A methionine in a helix of mitochondrial glutaredoxin-2, a small thiol redox protein, lay at the site addressed by this nanobody, along with a strand bearing lysine and phenylalanine.

Target: MASAARQLVKELITKNKVMVFSKSYCPFCMQAKSVLRQAGVQDMGVMELEQRSDGNTIQSIVKEMTGNSTVPSVFIDHKFVGGSSDVQDKFDSGELSRLLQQLGIVKQDA

Starting nanobody: QVQLQESGGGLVQAGGSLRLSCAVSGISFIASILYWYRQAPGKQRELVAIIFIDVSTAYADSAKGRFTISRDNTKNTVYLQMDNLKPEDTAVYYCNAQHGSGDYWGQGTQVTVSS

Folding the sequences together gives this model.
């Protein structure tokens, strides 16, 4: 049901420091996950929507919550950061590394 | 120009209540995700609560059952009702709005809970 799926989405967002709603065959989803791993994220939460019977319902819920109708949808420190291009932009600017260090996900140089 | 102005902080006895407000201007409030974060001295900033575009809410474990986030789209204001306050809730509370790729923070409001 939509209510149970909505609760699951909220739990995934609040219980994971990095959460990705993804489709395993999607090149943008693969890129986003790769960039996060390159930046040092090892224990990311991932839901592969196409592998679930309620996957379309979950994607619709994420759209309702964030305005993003596509995959991936990426949450870092429980905040919605966007899709693949947004993650890439944060990586290229150094902002992603700073955020992950603040969260204790990657080692700080001091 | 985007502005977030928090208010409602202060000194309160343990077990008491406060209601924080954050007035948002310069972006589409109805199309924004709103957050409350807090930061105690010497600690990392941590999530307290989220209210999404569809008005659904999510809470950090420390806030569940005691705090309630709400929004009034007619006043462009997000609220945090804090009940049964404890000394460990003492922190600066920050309002945050995300609209599209934009990420906007308020200056924070101090909440101090005495034992």
């Amino acid at each position: 049901m939509a209510s149970a799926a909505r609760q699951l989405v909220k739990e995934l967002i609040t219980k994971n420091k990095v959460m990705v709603f993804s489709k395993s065959y999607c090149p943008f989803c693969m890129q986003a996950k790769s960039v996060l791993r390159q930046a040092g994220v090892q224990d990311m939460g991932v839901m592969e929507l196409e592998q679930r019977s309620d996957g379309n319902t979950i994607q619709s819920i994420v759209k309702e919550m964030t305005g993003n109708s596509t995959v991936p949808s990426v949450f870092i420190d429980h905040k919605f950061v966007g899709g693949s291009s947004d993650v890439q932009d944060k990586f290229d600017s150094g902002e992603l590394s700073r955020l992950l260090q603040q969260l204790g996900i990657v080692k700080q140089d001091a | 120009q985007v502005q977030l102005q928090e208010s409602g902080g202060g000194l309160v006895q343990a077990g008491g209540s406060l209601r924080l407000s954050c007035a948002v201007s310069g972006i589409s409030f109805i199309a924004s995700i709103l957050y409350w974060y807090r930061q105690a001295p010497g600690k990392q900033r941590e999530l307290v609560a989220i209210i999404f575009i569809d008005v659904s809410t999510a809470y950090a474990d420390s806030a569940k059952g005691r705090f309630t986030i709400s929004r009034d789209n007619t006043k462009n204001t997000v609220y945090l009702q804090m009940d049964n306050l404890k000394p460990e809730d003492t922190a600066v509370y920050y309002c945050n709005a995300q609209h599209g790729s934009g990420d906007y923070w308020g200056q924070g409001t101090q909440v101090t809970v005495s034992s």

Structures and outcomes alike were computed, and none was measured in an assay. Numbering runs sequentially along each chain and follows no antibody scheme.

## Trial 1

Due to Q98N and H99R in CDR3, the predicted interaction was reinforced. Binder Gln98 had packed against target Phe80 and hydrogen-bonded to its backbone, whereas the shorter Asn only grazed it. Position 99 had no stable contact either way, and binder Asp103 lost its salt bridge to target Lys79. These contacts did not explain the gain. Both edits entered the working design.

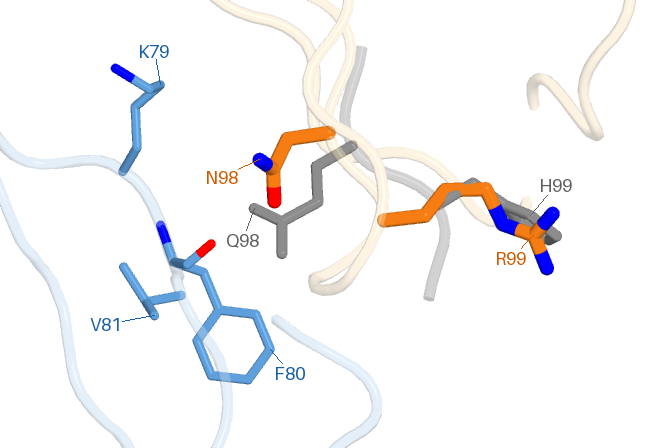
Q98N and H99R near target Lys79, Phe80 and Val81, with old side chains gray, new ones orange and target residues blue. The close-ups each come from a single predicted structure, whose polar contacts are dashed; the text counts only contacts that most of the models share.

## Trial 2

Computationally, the binder carrying I50L and I53N in CDR2 bound very unfavorably compared with the working design. Position 50 remained marginal. Binder Ile53 had rested on target Met65 and Thr66, with a backbone hydrogen bond to Met65; polar Asn lost these contacts. Neighboring binder Asp54 also lost its backbone bond to target Glu64, suggesting a loosened loop.

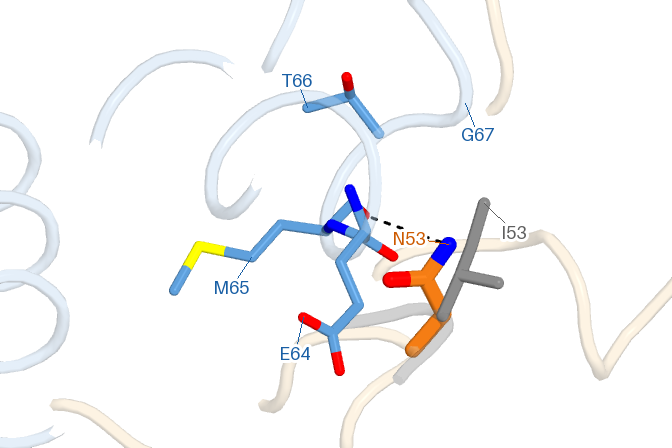
I53N beside target Glu64, Met65, Thr66 and Gly67.

## Trial 3

For the D103N variant, the predicted strength of binding persisted. In CDR3, Asp103 had only brushed target Lys79, while neutral Asn packed against it and hydrogen-bonded to the target's Phe80 backbone. The extra contacts brought no clear benefit, and Asp stayed.

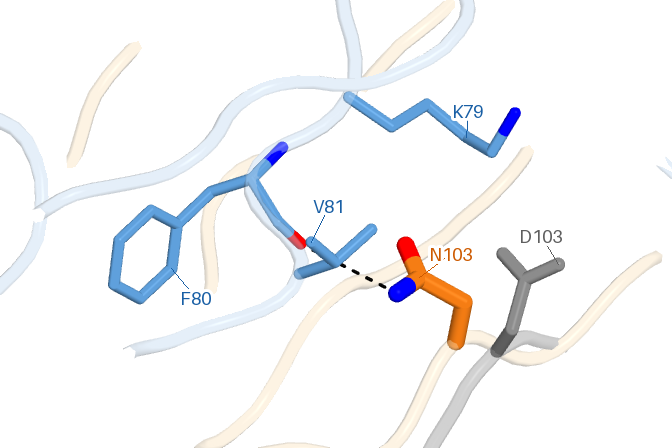
D103N beside target Lys79, Phe80 and Val81.

## Trial 4

I53T and T57E in CDR2 left the modelled hold on the target much looser. Binder position 57 kept its backbone bond to target Lys10. Thr53 added hydrogen bonds to the backbone of target Glu64 and Met65 but gave up isoleucine's packing, and binder Asp54 again lost its backbone bond. Polar contacts seemed a poor substitute for nonpolar packing, although neither edit was isolated.

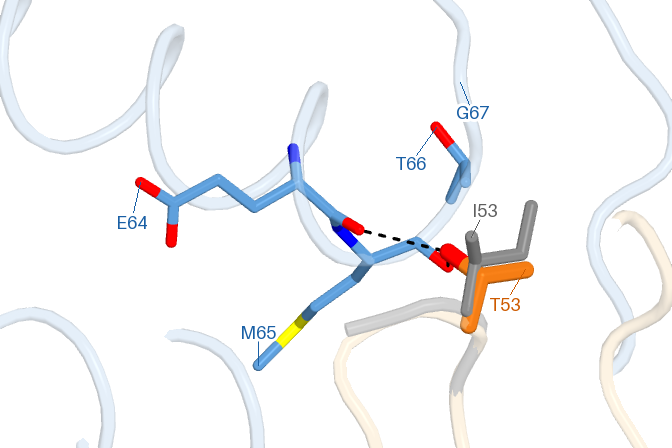
I53T beside target Glu64, Met65, Thr66 and Gly67.

## Trial 5

Carrying T57W and A58E in CDR2, the binder was impaired in predicted binding. Trp57 retained the backbone bond to target Lys10, and Glu58 added a salt bridge to alanine's packing on that lysine. Binder framework Tyr37, however, lost its contacts with target Asp77 and Lys79. The new charge pairing did not carry the variant, which was dropped.

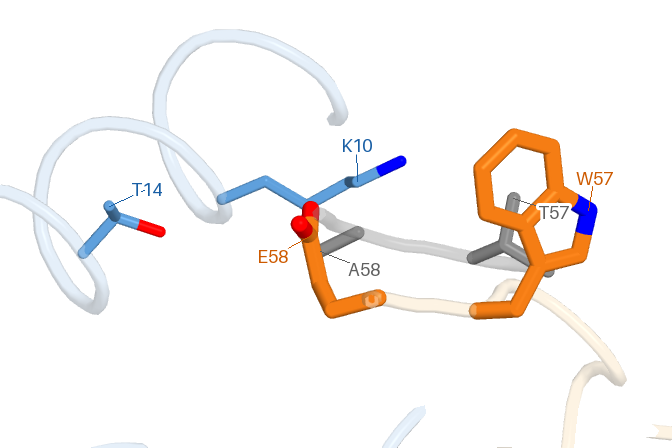
A58E and T57W beside target Lys10 and Thr14.

## Trial 6

Due to I33L and Y35W in CDR1, the predicted interaction was severely undermined. Binder Ile33 had packed on target Thr66 and Phe80, while Tyr35 lay against target Lys79 and hydrogen-bonded to the Phe80 backbone. The variant could not be placed reliably, so its contacts were unknown. Crowding by the larger tryptophan was one possibility.

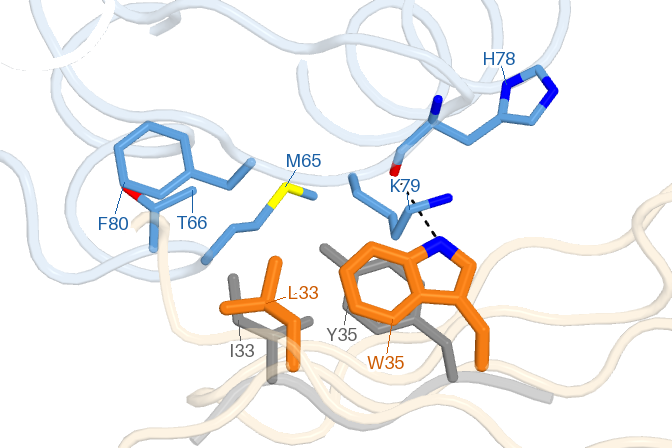
Y35W and I33L with target Met65, Thr66, His78, Lys79 and Phe80.

## Trial 7

Computationally, the binder carrying A58L in CDR2 bound favorably compared with the working design. Alanine had touched only target Lys10; leucine also reached target His78, plausibly burying more nonpolar surface. Binder Ile50 settled onto His78, and binder Asn96 and Asp103 regained bonds to target Lys79, but those changes had also accompanied the loss in trial 5. Leu58 was carried forward.

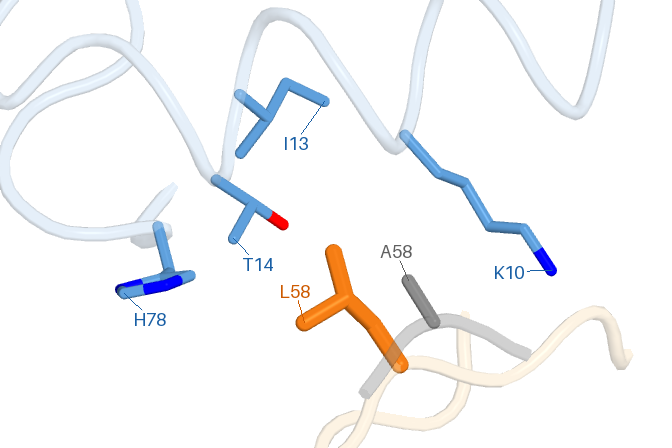
A58L among target Lys10, Ile13, Thr14 and His78.

## Trial 8

For the I30S variant, computed binding stayed about level. Neither side chain at this CDR1 position made a lasting contact with the target, which probably explained the indifference. Ile30 was retained.

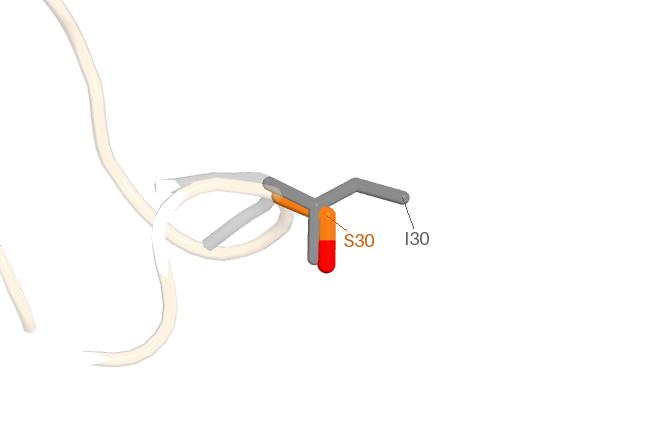
I30S, with no target residue close enough to be drawn.

## Trial 9

I50F and F52D in CDR2 left the predicted hold far looser. Binder Ile50 had packed on target His78, and Phe52 on target Met65. No dependable pose emerged for the variant. A charge beside methionine's nonpolar side chain, or excess bulk at position 50, could have been responsible.

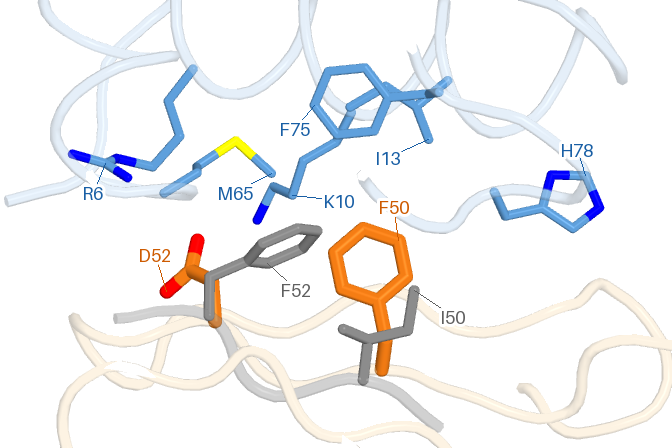
F52D and I50F with target Arg6, Lys10, Ile13, Met65, Phe75 and His78.

## Trial 10

Carrying I33L in CDR1 and N98Q in CDR3, the binder was essentially unchanged in predicted binding. Leu33 preserved the packing on target Thr66 and Phe80, and Gln98 recovered its original contacts with Phe80. Neither was adopted. The tolerance of Leu33 here pointed to Trp35 as the likelier problem in trial 6.

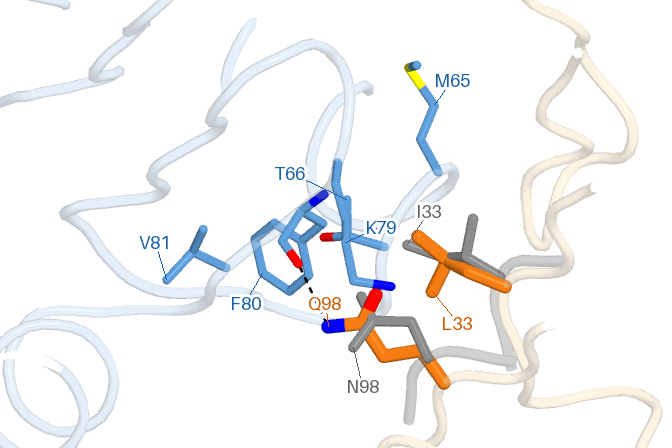
I33L and N98Q with target Met65, Thr66, Lys79, Phe80 and Val81.

## Trial 11

Due to Y35V in CDR1, the modelled interaction was undermined. Valine kept neither tyrosine's packing on target Lys79 nor its bond to the target's Phe80 backbone, and binder framework Leu47 lost contact with target His78. Valine was apparently too short to reach the strand, and Tyr35 stayed.

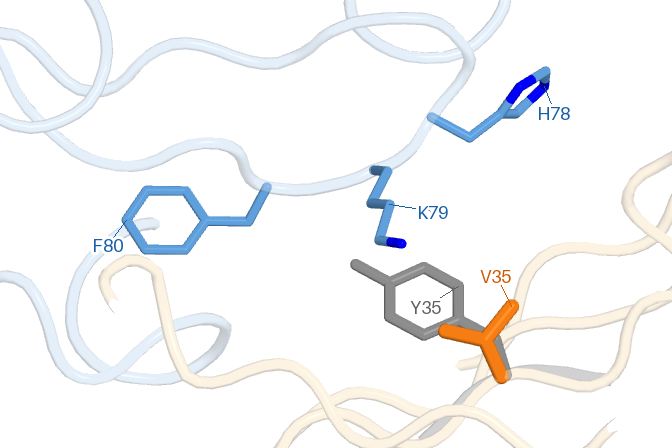
Y35V facing target His78, Lys79 and Phe80.

## Trial 12

Computationally, the binder carrying F52M in CDR2 bound unfavorably compared with the working design. Both side chains packed on target Met65, so the contacts did not account for the loss. A rigid aromatic face may have suited the target's methionine better than a flexible chain did.

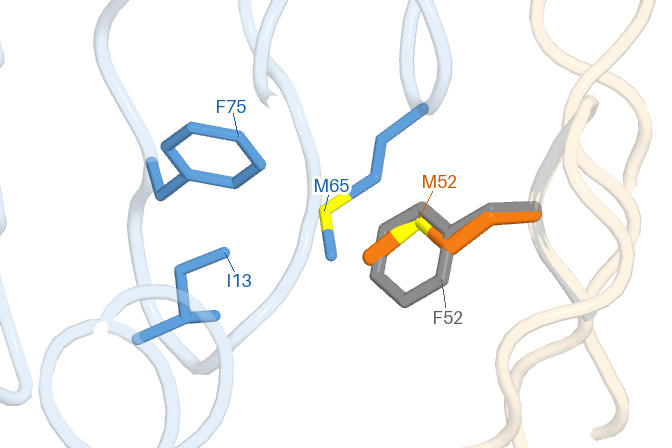
F52M beside target Ile13, Met65 and Phe75.

## Trial 13

For the variant with I53Y and S56E in CDR2, the predicted strength of binding shrank sharply. Glu56 formed salt bridges with target Arg6 and Lys10, where serine had made little contact. Tyr53 hydrogen-bonded to the target backbone from Lys63 to Thr66 but lost isoleucine's packing on Thr66. As with the other replacements of Ile53, binder Asp54 lost its backbone bond to target Glu64, suggesting that the loop's seating mattered more than added polar contacts.

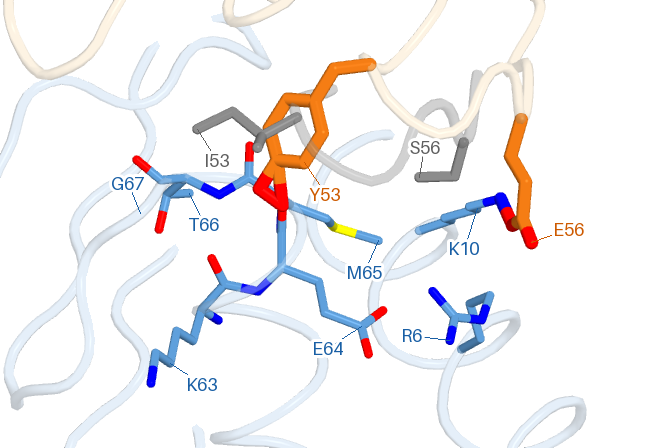
I53Y and S56E with target Arg6, Lys10 and Lys63 through Gly67.

## Trial 14

Y35H in CDR1 and N98H in CDR3 left the predicted hold tighter. His35 kept the packing on target Lys79 without tyrosine's hydrogen bond, and His98 packed on target Phe80, which asparagine had only skimmed. Binder Leu58 also reached target Ile13, and binder Ser101 hydrogen-bonded to target Asp86. Compact rings may have fitted this strand well, though the credit could not be divided. Both edits joined the working design.

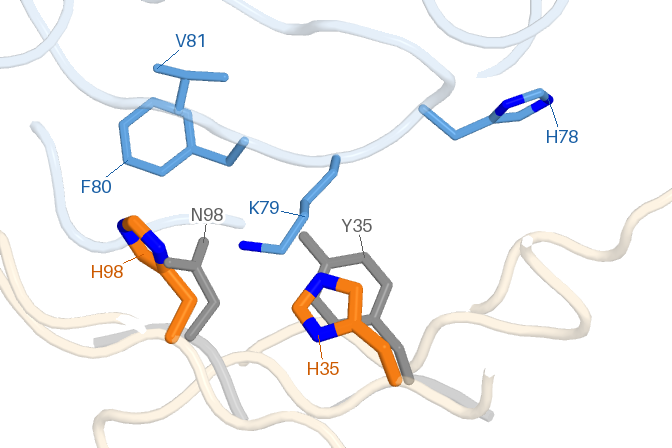
Y35H and N98H along target His78, Lys79, Phe80 and Val81.

## Trial 15

Carrying D54N in CDR2 and D103E in CDR3, the binder was greatly impaired in predicted binding. Glu103 preserved the salt bridge to target Lys79. Asn54 kept its backbone bond and packing but lost the salt bridge to target Arg6. That loss was the likelier cause, even though the edit also removed a like charge near target Glu64.

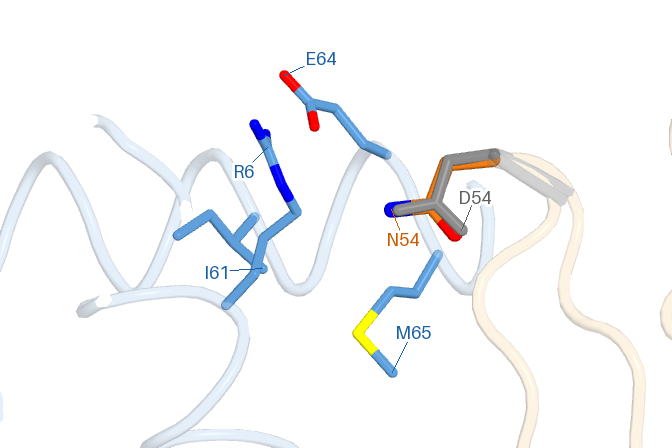
D54N beside target Arg6, Ile61, Glu64 and Met65.

## Trial 16

Due to D54L and L58Y in CDR2, the computed interaction was heavily undermined, and no trustworthy pose was found. Leu54 could not replace aspartate's charge pairing with target Arg6, while Tyr58 put a larger ring where leucine had fitted against target Lys10, Ile13 and His78. Either could have contributed.

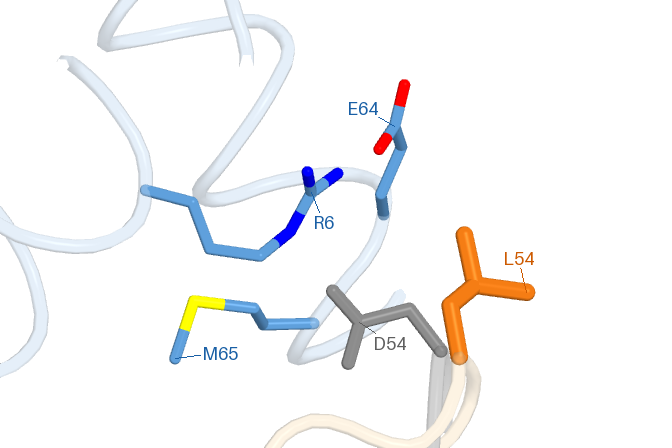
D54L, laid onto the earlier design's pose, with target Arg6, Glu64 and Met65.

## What the predictions favored

The best design came from trial 14. It differed from the start by Y35H, A58L, Q98H and H99R, and was predicted to bind far better, with a confidently modelled interface.

Final nanobody: QVQLQESGGGLVQAGGSLRLSCAVSGISFIASILHWYRQAPGKQRELVAIIFIDVSTLYADSAKGRFTISRDNTKNTVYLQMDNLKPEDTAVYYCNAHRGSGDYWGQGTQVTVSS

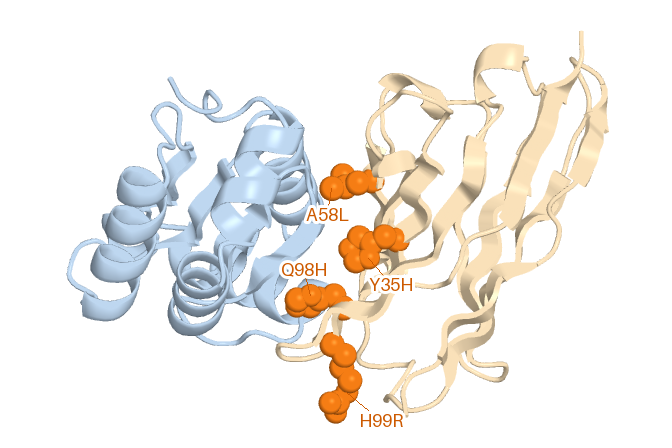
The final complex, with the target pale blue, the binder pale orange and side chains that differ from the start as orange spheres.

The predictions favored a closely seated CDR2: aromatic Phe52 on target Met65, nonpolar Ile53 on target Met65 and Thr66, acidic Asp54 facing target Arg6, and Leu58 across target Lys10, Ile13 and His78. Along the target's strand, they favored Ile or Leu at binder position 33 and, as a pair, histidines at 35 and 98 against target Lys79 and Phe80.

The changes to avoid, judged mostly from paired edits, were replacing binder Ile53 with a polar or bulky residue, removing the charge at 54 or the ring at 52, and putting valine or probably tryptophan at 35. Extra salt bridges to target Lys10 did not rescue variants that lost contacts elsewhere.